Researcher: The site on this target, a HicB-like antitoxin domain from Providencia, mixes greasy side chains with acidic ones and with polar groups that need hydrogen bonds. A binder has to cover the first without stranding the others. Ours is a nanobody, and both chains are numbered sequentially, with no antibody scheme.

The target: MFTYPVKLEKDKATGMYVASCRDLPLMNSVGDSIQCTLQESIHGLVTAVSIEIDEGRTIPSGSKIKNGEYAIPLPEWVATKASLHNAMIESGLQNTE

The starting binder: QVQLVESGGGLVQPGGSLRLSCVASGFTVSYYIMNWFRQAPGKEREFVAGVAGGSSYTYYADSVKGRFTVSRDDAKNTVYLQMNSLKPEDTGVYYCKRLGYQKEEDLWGQGTQVTVSS

Co-folded model of the target and the binder:
Amino acid sequence: MFTYPVKLEKDKATGMYVASCRDLPLMNSVGDSIQCTLQESIHGLVTAVSIEIDEGRTIPSGSKIKNGEYAIPLPEWVATKASLHNAMIESGLQNTE
Amino acid sequence: QVQLVESGGGLVQPGGSLRLSCVASGFTVSYYIMNWFRQAPGKEREFVAGVAGGSSYTYYADSVKGRFTVSRDDAKNTVYLQMNSLKPEDTGVYYCKRLGYQKEEDLWGQGTQVTVSS
């Protein structure tokens, strides 16, 4: 449910890989290799989800992976927090507490 | 509205140090990848150092590794560049850049002059 498509692009100006997620506009990460950038992408996803929760927005399910994308799951404790948050929104108990 | 303002540049002797500041307004600096670039007269703008959004991951151009340190103070919404062991080739205008999630959201500061000269 909370596994996200992460796209990596090489930034010509810096020589680094930059990750983004089309389901989470606030998600970014950076690294000096594909593997490093994917490891940093877990932090990027957690941060993006945390911001969306704080702003009271529904956390979207991850879209189906496309060619060249990587499937990166949220850590279990974040996925649980996201599920609870979405359930509170759906029931009309918004994240105003 | 949104802007980046660099400061802390100046004239310094070789071997000296300077600390540059980049104060962000209108957005939260820790949400974005933030880079330092520099431009010497007659040259293209070149990457110096960067810090990742949402983490403490930092990265550097080879020419500055071990001499420069980039950092971020979230409470002050500010990115810093500590420059040690300065050389004449470090002379230039230093720019702070916010890397946008989309290219149209890239944001540059006005720059601050650093001059390393005897």
């Amino acid at each position: 449910m909370f596994t996200y498509p992460v796209k990596l692009e090489k930034d010509k100006a810096t020589g680094m890989y930059v990750a983004s997620c089309r389901d989470l506009p606030l998600m970014n990460s950076v690294g000096d290799s594909i593997q490093c950038t994917l490891q940093e992408s877990i932090h990027g996803l957690v941060t993006a989800v945390s911001i969306e929760i704080d702003e009271g927005r529904t956390i979207p399910s991850g879209s189906k992976i496309k060619n060249g994308e990587y499937a990166i799951p949220l850590p279990e404790w974040v996925a649980t927090k996201a599920s609870l948050h979405n359930a509170m929104i759906e029931s009309g108990l918004q994240n105003t507490e | 509205q949104v802007q980046l303002v660099e400061s802390g540049g100046g004239l310094v002797q070789p071997g000296g140090s300077l600390r540059l500041s980049c104060v962000a307004s209108g957005f939260t600096v820790s949400y974005y990848i933030m880079n330092w670039f520099r431009q010497a007269p007659g040259k293209e703008r070149e990457f110096v150092a960067g810090v990742a959004g949402g983490s403490s991951y930092t990265y550097y151009a080879d020419s500055v590794k071990g001499r420069f340190t980039v950092s971020r103070d979230d409470a002050k919404n500010t990115v810093y560049l500590q420059m040690n062991s300065l050389k004449p080739e470090d002379t230039g205008v230093y720019y702070c850049k916010r890397l946008g999630y989309q290219k149209e959201e890239d944001l540059w500061g006005q720059g601050t002059q650093v001059t390393v000269s005897s």

Modeller: Every structure and binding effect I describe is computed, not measured. At the start, the binder's CDR1 lays Y31 on the target's I51 and I33 across its N28, S29 and V30. In CDR2, Y57 and Y59 cover the target's M16 and V30, while Y101 in CDR3 rests on the loop from P25 to N28. Each round mutates the incumbent, the best design so far.

Researcher: Do N35R and Y101M compromise binding relative to the starting design?

Modeller: Yes, they are predicted to. In CDR1, R35 gains a salt bridge to the target's D11. But M101 touches only R22 and P25, giving up the tyrosine's broad loop contact and its hydrogen bond to the L26 backbone. The binder's F37 and S55 also lose contacts. Either mutation could be responsible, and neither is kept.

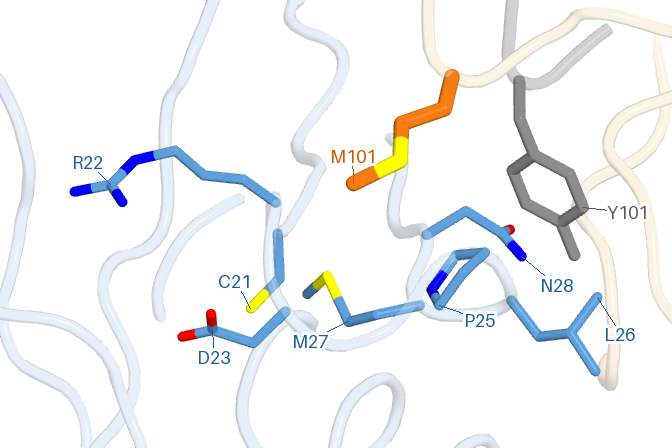
Y101M beside the target's R22 and P25 to N28, with the old side chain gray, the new one orange and target residues blue, as in all close-ups. Each close-up shows one of several predicted models, with close polar atoms joined by dashes; some don't hold up in repeat predictions, and the text doesn't count them.

Researcher: Does binding survive Y31R and Y59Q intact?

Modeller: No, predicted binding weakens greatly. The tyrosines covered the target's I51, M16 and V30, and more polar replacements may suit those greasy surfaces poorly. The complex cannot be placed reliably, however, so there are no new contacts to test that idea.

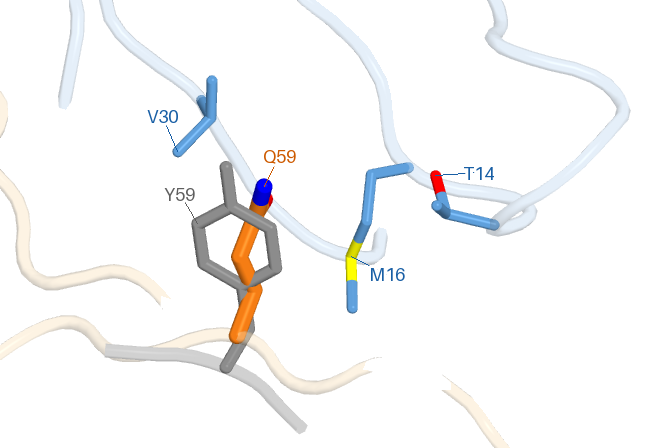
Y59Q with the target's T14, M16 and V30.

Researcher: How does pairing Y31R with Y101D alter the interaction?

Modeller: The predicted interaction is diminished. R31 still lies on the target's I51 and adds a salt bridge to E55 and a backbone hydrogen bond to N28. D101, though, has no lasting contact with the loop that the tyrosine covered. That loss may outweigh the gains, and the starting design stays.

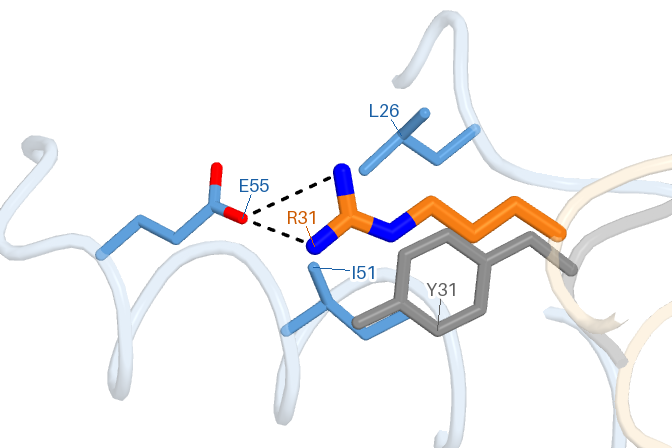
Y31R with the target's L26, I51 and E55.

Researcher: Would G54S and Q102I make the binder worse or better?

Modeller: Better, by prediction, and this becomes the incumbent. G54 in CDR2 only grazed the target's helix at H43 and T47. Serine packs against T47 and hydrogen bonds to the N28 backbone, as a small polar residue can in a tight space. In CDR3, I102 brushes the target's S20, where glutamine had no steady partner. The serine's contacts look more substantial, but the two share the credit.

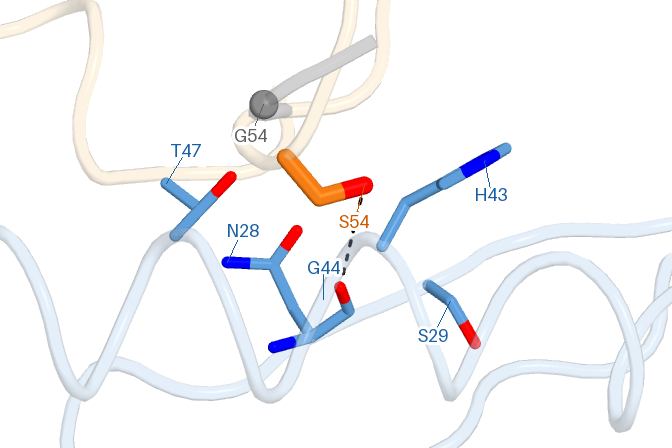
G54S among the target's N28, S29, H43, G44 and T47.

Researcher: With L99R and Y101L, would the binder hold on more firmly?

Modeller: Yes, more firmly in the prediction, so both are carried forward. In CDR3, R99 keeps the leucine's contact with the target's V18 and adds a salt bridge to D11. Arginine suits a greasy spot next to an acid because it has a hydrocarbon stem and a charged tip. L101 just reaches P25, whereas the tyrosine lay on N28, so the contacts point more toward position 99.

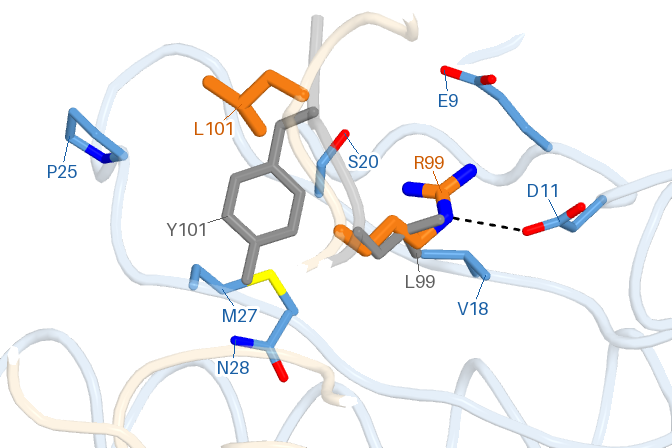
L99R and Y101L with the target's D11, V18, P25 and N28.

Researcher: Do S54N and Y57W compromise binding relative to that incumbent?

Modeller: No, they are predicted to roughly match it, and the incumbent stays. W57 covers the target's M16, V30 and G31 just as tyrosine did, so the larger ring finds nothing new. N54 touches T47 and trades a backbone hydrogen bond with N28 for one with H43.

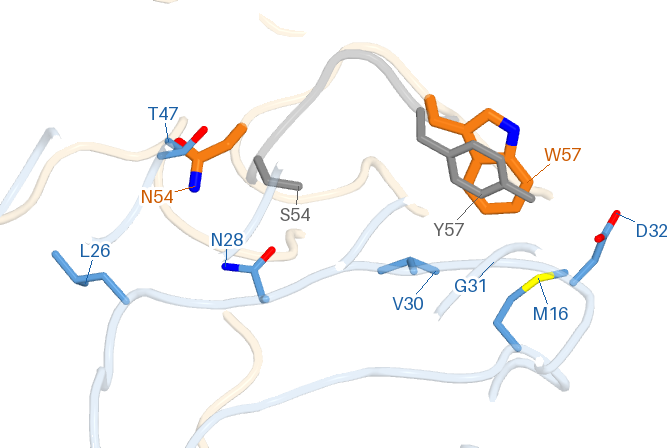
Y57W and S54N with the target's M16, N28, V30, G31 and T47.

Researcher: Does binding come through I33F and L101D intact?

Modeller: No, it is predicted to fall sharply. F33 adds the target's V18 and S29 to the isoleucine's N28 and V30, but the binder's Y57 leaves M16 and its R99 leaves V18. Perhaps the ring crowds its neighbours. Aspartate at 101 again finds no steady partner, so either mutation may be costly.

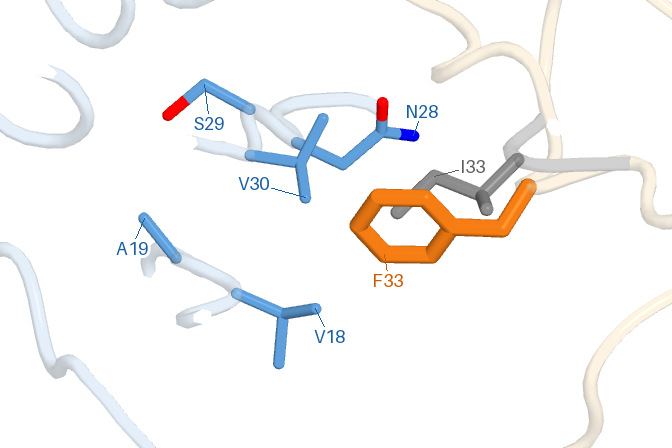
I33F with the target's V18, N28, S29 and V30.

Researcher: What do Y32H and Y59R do to the interaction?

Modeller: The modelled interaction is greatly diminished. Position 32 in CDR1 skims the target's N28 with either side chain. R59 keeps M16 and gains a salt bridge to D32 and a hydrogen bond to the T14 backbone, but it no longer covers V30. The binder's G53 also loses its backbone hydrogen bond to N28. I infer that new polar contacts are a poor substitute for the ring, though H32 may contribute.

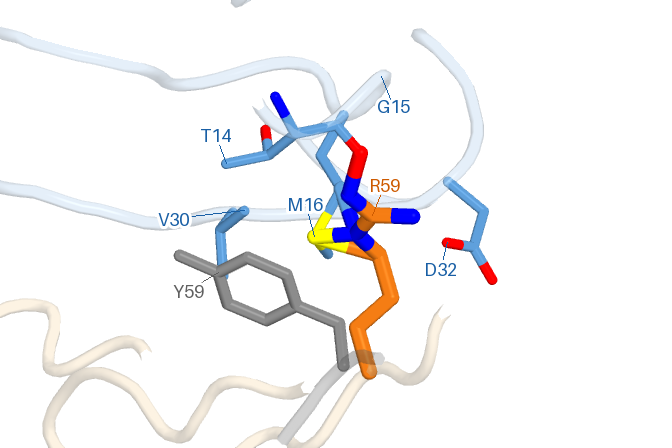
Y59R with the target's T14, M16, V30 and D32.

Researcher: Suppose we take G53D and R99G. Worse or better?

Modeller: Far worse, as computed. In CDR2, G53 bonded to the target's N28 through its backbone. D53 instead meets H43 and hydrogen bonds to T47, with its negative charge near the target's E40, where repulsion is likely. G99 gives up both the D11 salt bridge and the V18 packing. Each mutation has a plausible cost.

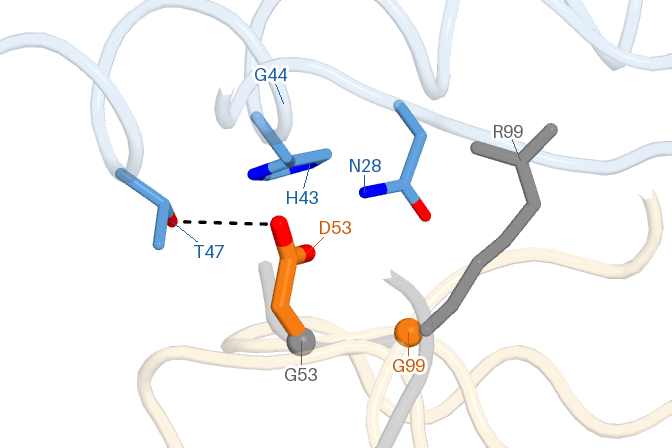
G53D and R99G, with the old binder laid onto the new pose, beside the target's N28, H43, G44 and T47.

Researcher: Would I33A and S54G give a firmer hold?

Modeller: No, the expected hold is less firm. Alanine hardly reaches the target's N28 and V30, on which isoleucine packed. G54 makes a backbone hydrogen bond to T47 in place of the one to N28, and the binder's G53 loses its N28 bond too. The smaller side chains probably leave this region underfilled.

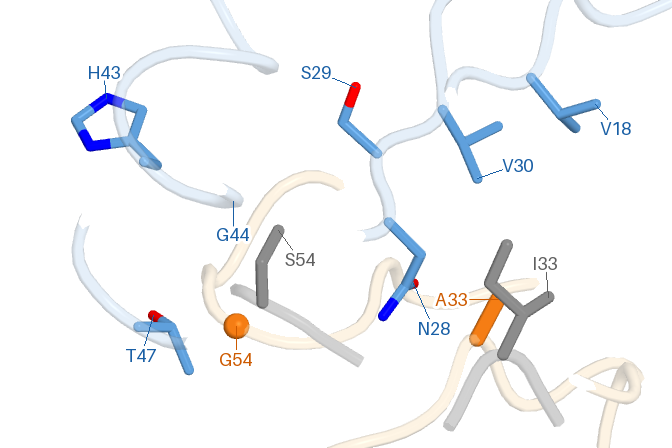
S54G and I33A with the target's N28, V30 and T47.

Researcher: Do I33N and L101M compromise binding?

Modeller: Yes, severely in the prediction. M101 gains contact with the target's L26, but N33 only grazes N28, S29 and V30, and a polar amide is a poor partner for valine. The binder's A52 also comes off V30. With phenylalanine, alanine and asparagine all in losing pairs, position 33 seems to prefer isoleucine's size and greasiness, although it never changed alone.

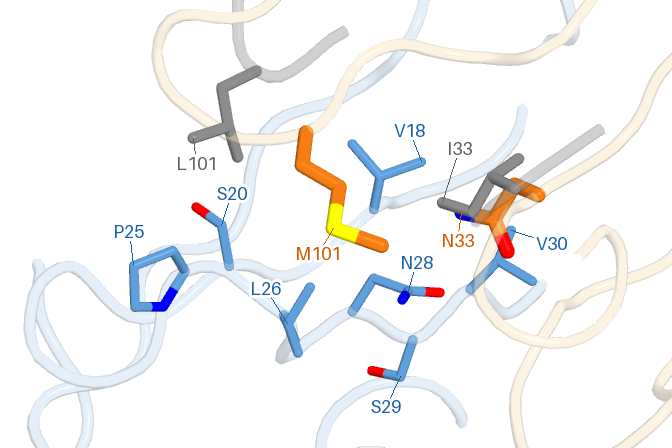
I33N and L101M with the target's P25, L26, N28, S29 and V30.

Researcher: Is binding preserved with R99F and L101R?

Modeller: No, it is predicted to weaken. F99 still covers the target's V18 but cannot form the salt bridge to D11. R101 lies on L26 and N28, more contact than leucine made, while the binder's Y31 loses its hold on those same residues. The cost could come from either position.

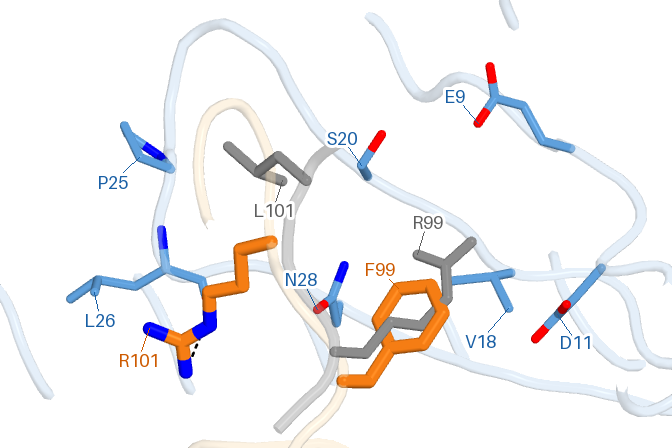
R99F and L101R with the target's D11, V18, L26 and N28.

Researcher: Describe how A52Y and Y59I alter the interaction.

Modeller: It is greatly diminished in the prediction. In CDR2, alanine touched only the target's V30, while Y52 spreads over N28 to V30 and hydrogen bonds to the N28 backbone. Meanwhile the binder's I33 loses V30 and its G53 loses N28, which suggests that the ring displaces them. I59 keeps M16 and V30 but drops T14, so greasiness alone may not replace tyrosine there.

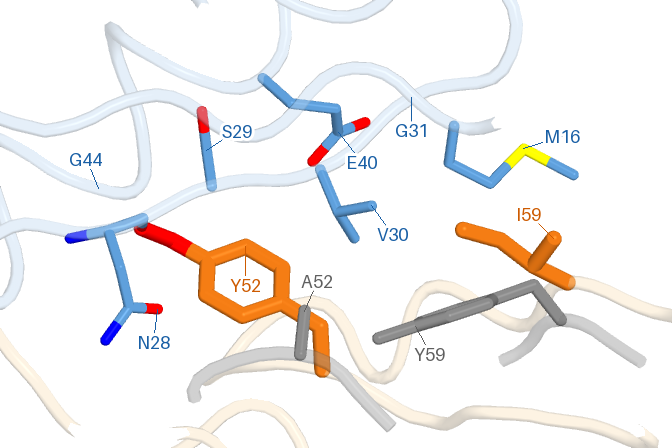
A52Y and Y59I with the target's M16, N28, S29 and V30.

Researcher: Would Y31F and S55T leave the binder worse or better?

Modeller: Neither, as predicted binding is about level, and they are not adopted. F31 keeps the packing on the target's L26 and I51 and the backbone hydrogen bond to N28, so the tyrosine's hydroxyl looks dispensable. In CDR2, T55 touches H43, where serine was in faint contact with E40.

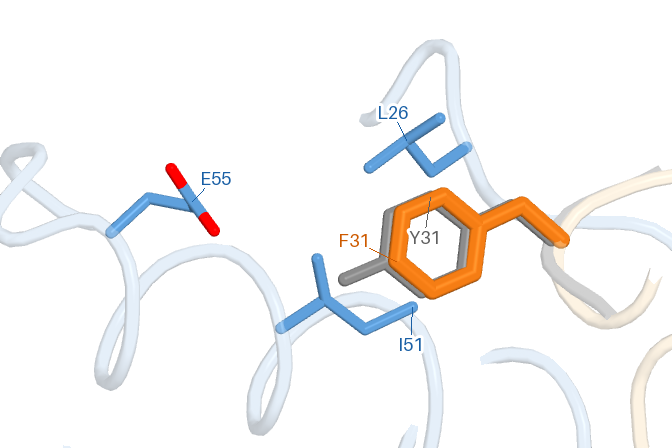
Y31F with the target's L26, I51 and E55.

Researcher: Given G53S and K103G, would the binder grip more firmly?

Modeller: Yes, the predicted grip is firmer, making this the incumbent. S53 hydrogen bonds to the target's N28, which glycine could do only through its backbone, and it brings no charge toward E40. The binder's I33 gains V18 and its L101 gains N28, although Y31 leaves L26 and A52 leaves V30. Position 103 in CDR3 has no steady target contact before or after, so the contacts cannot explain any part it plays.

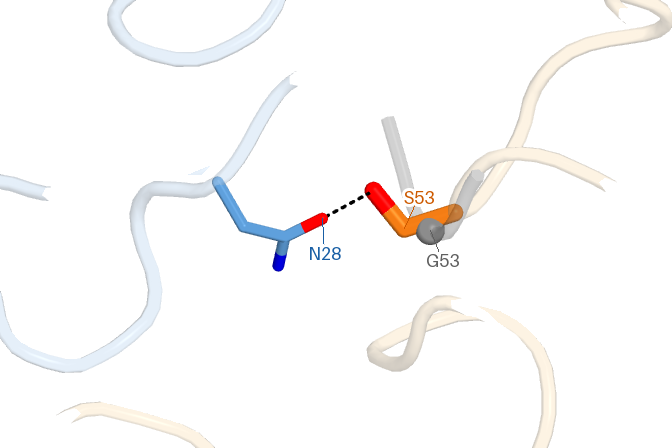
G53S with the target's N28.

Researcher: Do Y57R and R99H compromise binding against this incumbent?

Modeller: No, the predictions are about equal, so the incumbent stays. R57 exchanges packing on the target's M16, V30 and G31 for a salt bridge to E40 and a hydrogen bond to the V30 backbone. H99 keeps V18 but loses the arginine's salt bridges, which in this incumbent reach both E9 and D11. A gain may offset a loss, or those bridges may matter less than they appear to.

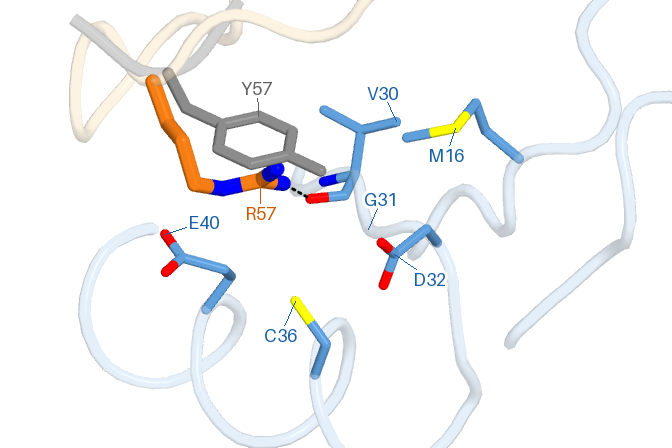
Y57R with the target's M16, V30, G31 and E40.

Researcher: Does binding survive N35E and Y57K?

Modeller: Yes, it is predicted to stay about intact, with no gain to carry forward. N35 scarcely met the target's T14, and E35 puts a like charge near D11. K57 gives up the ring's packing and only brushes C36 and E40. Both look unfavorable, and the contacts do not explain the tolerance, unless the binder's S54 and S55 compensate through new contacts with H43 and E40.

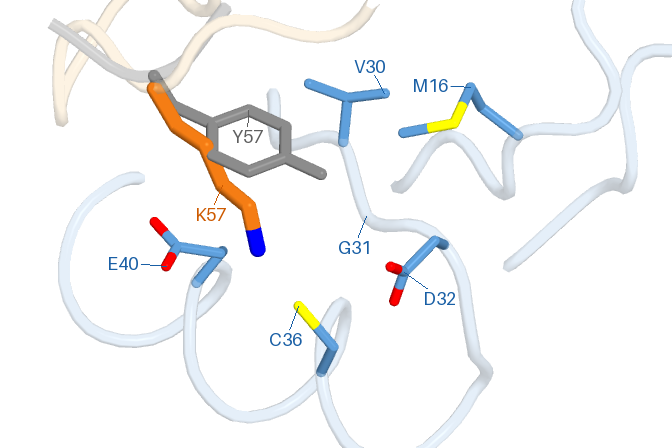
Y57K with the target's M16, V30, G31, C36 and E40.

Researcher: Which design is best overall?

Modeller: The one carrying G53S, G54S, L99R, Y101L, Q102I and K103G. It is predicted to bind far better than the start, with a confidently modelled interface.

Its sequence: QVQLVESGGGLVQPGGSLRLSCVASGFTVSYYIMNWFRQAPGKEREFVAGVASSSSYTYYADSVKGRFTVSRDDAKNTVYLQMNSLKPEDTGVYYCKRRGLIGEEDLWGQGTQVTVSS

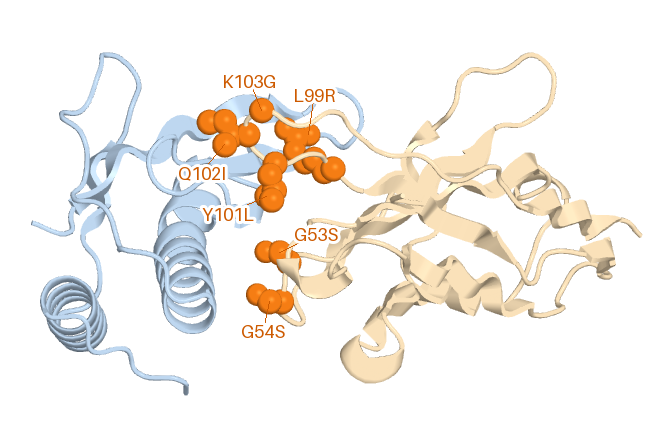
The final complex, with the target pale blue, the binder pale orange and the side chains that differ from the start as orange spheres.

Researcher: So what does this target want from a binder?

Modeller: The predictions favor hydrophobic cover for its M16, V18 and V30, supplied by the binder's I33 and Y59. Every replacement at either position was in a losing pair. An aromatic at 31 suits the target's I51, and framework residues F37 and F47 rest on its A13 and T14. Position 57 is more forgiving, accepting rings or positive side chains.

At binder positions 53 and 54, the predictions favor small, neutral hydrogen bonders such as serine, beside the target's N28 and T47. Arginine at 99 covers V18 while reaching E9 and D11, though histidine was tolerated alongside R57. L101 and I102 give greasy contact with the target's loop from R22 to N28.

They argue against aspartate at 53 or 101, bulky rings at 33 or 52, and stripping the side chain from 99. A new salt bridge alone is no assurance of better predicted binding, especially when packing is lost. Because the mutations came in pairs, each of these preferences remains an inference.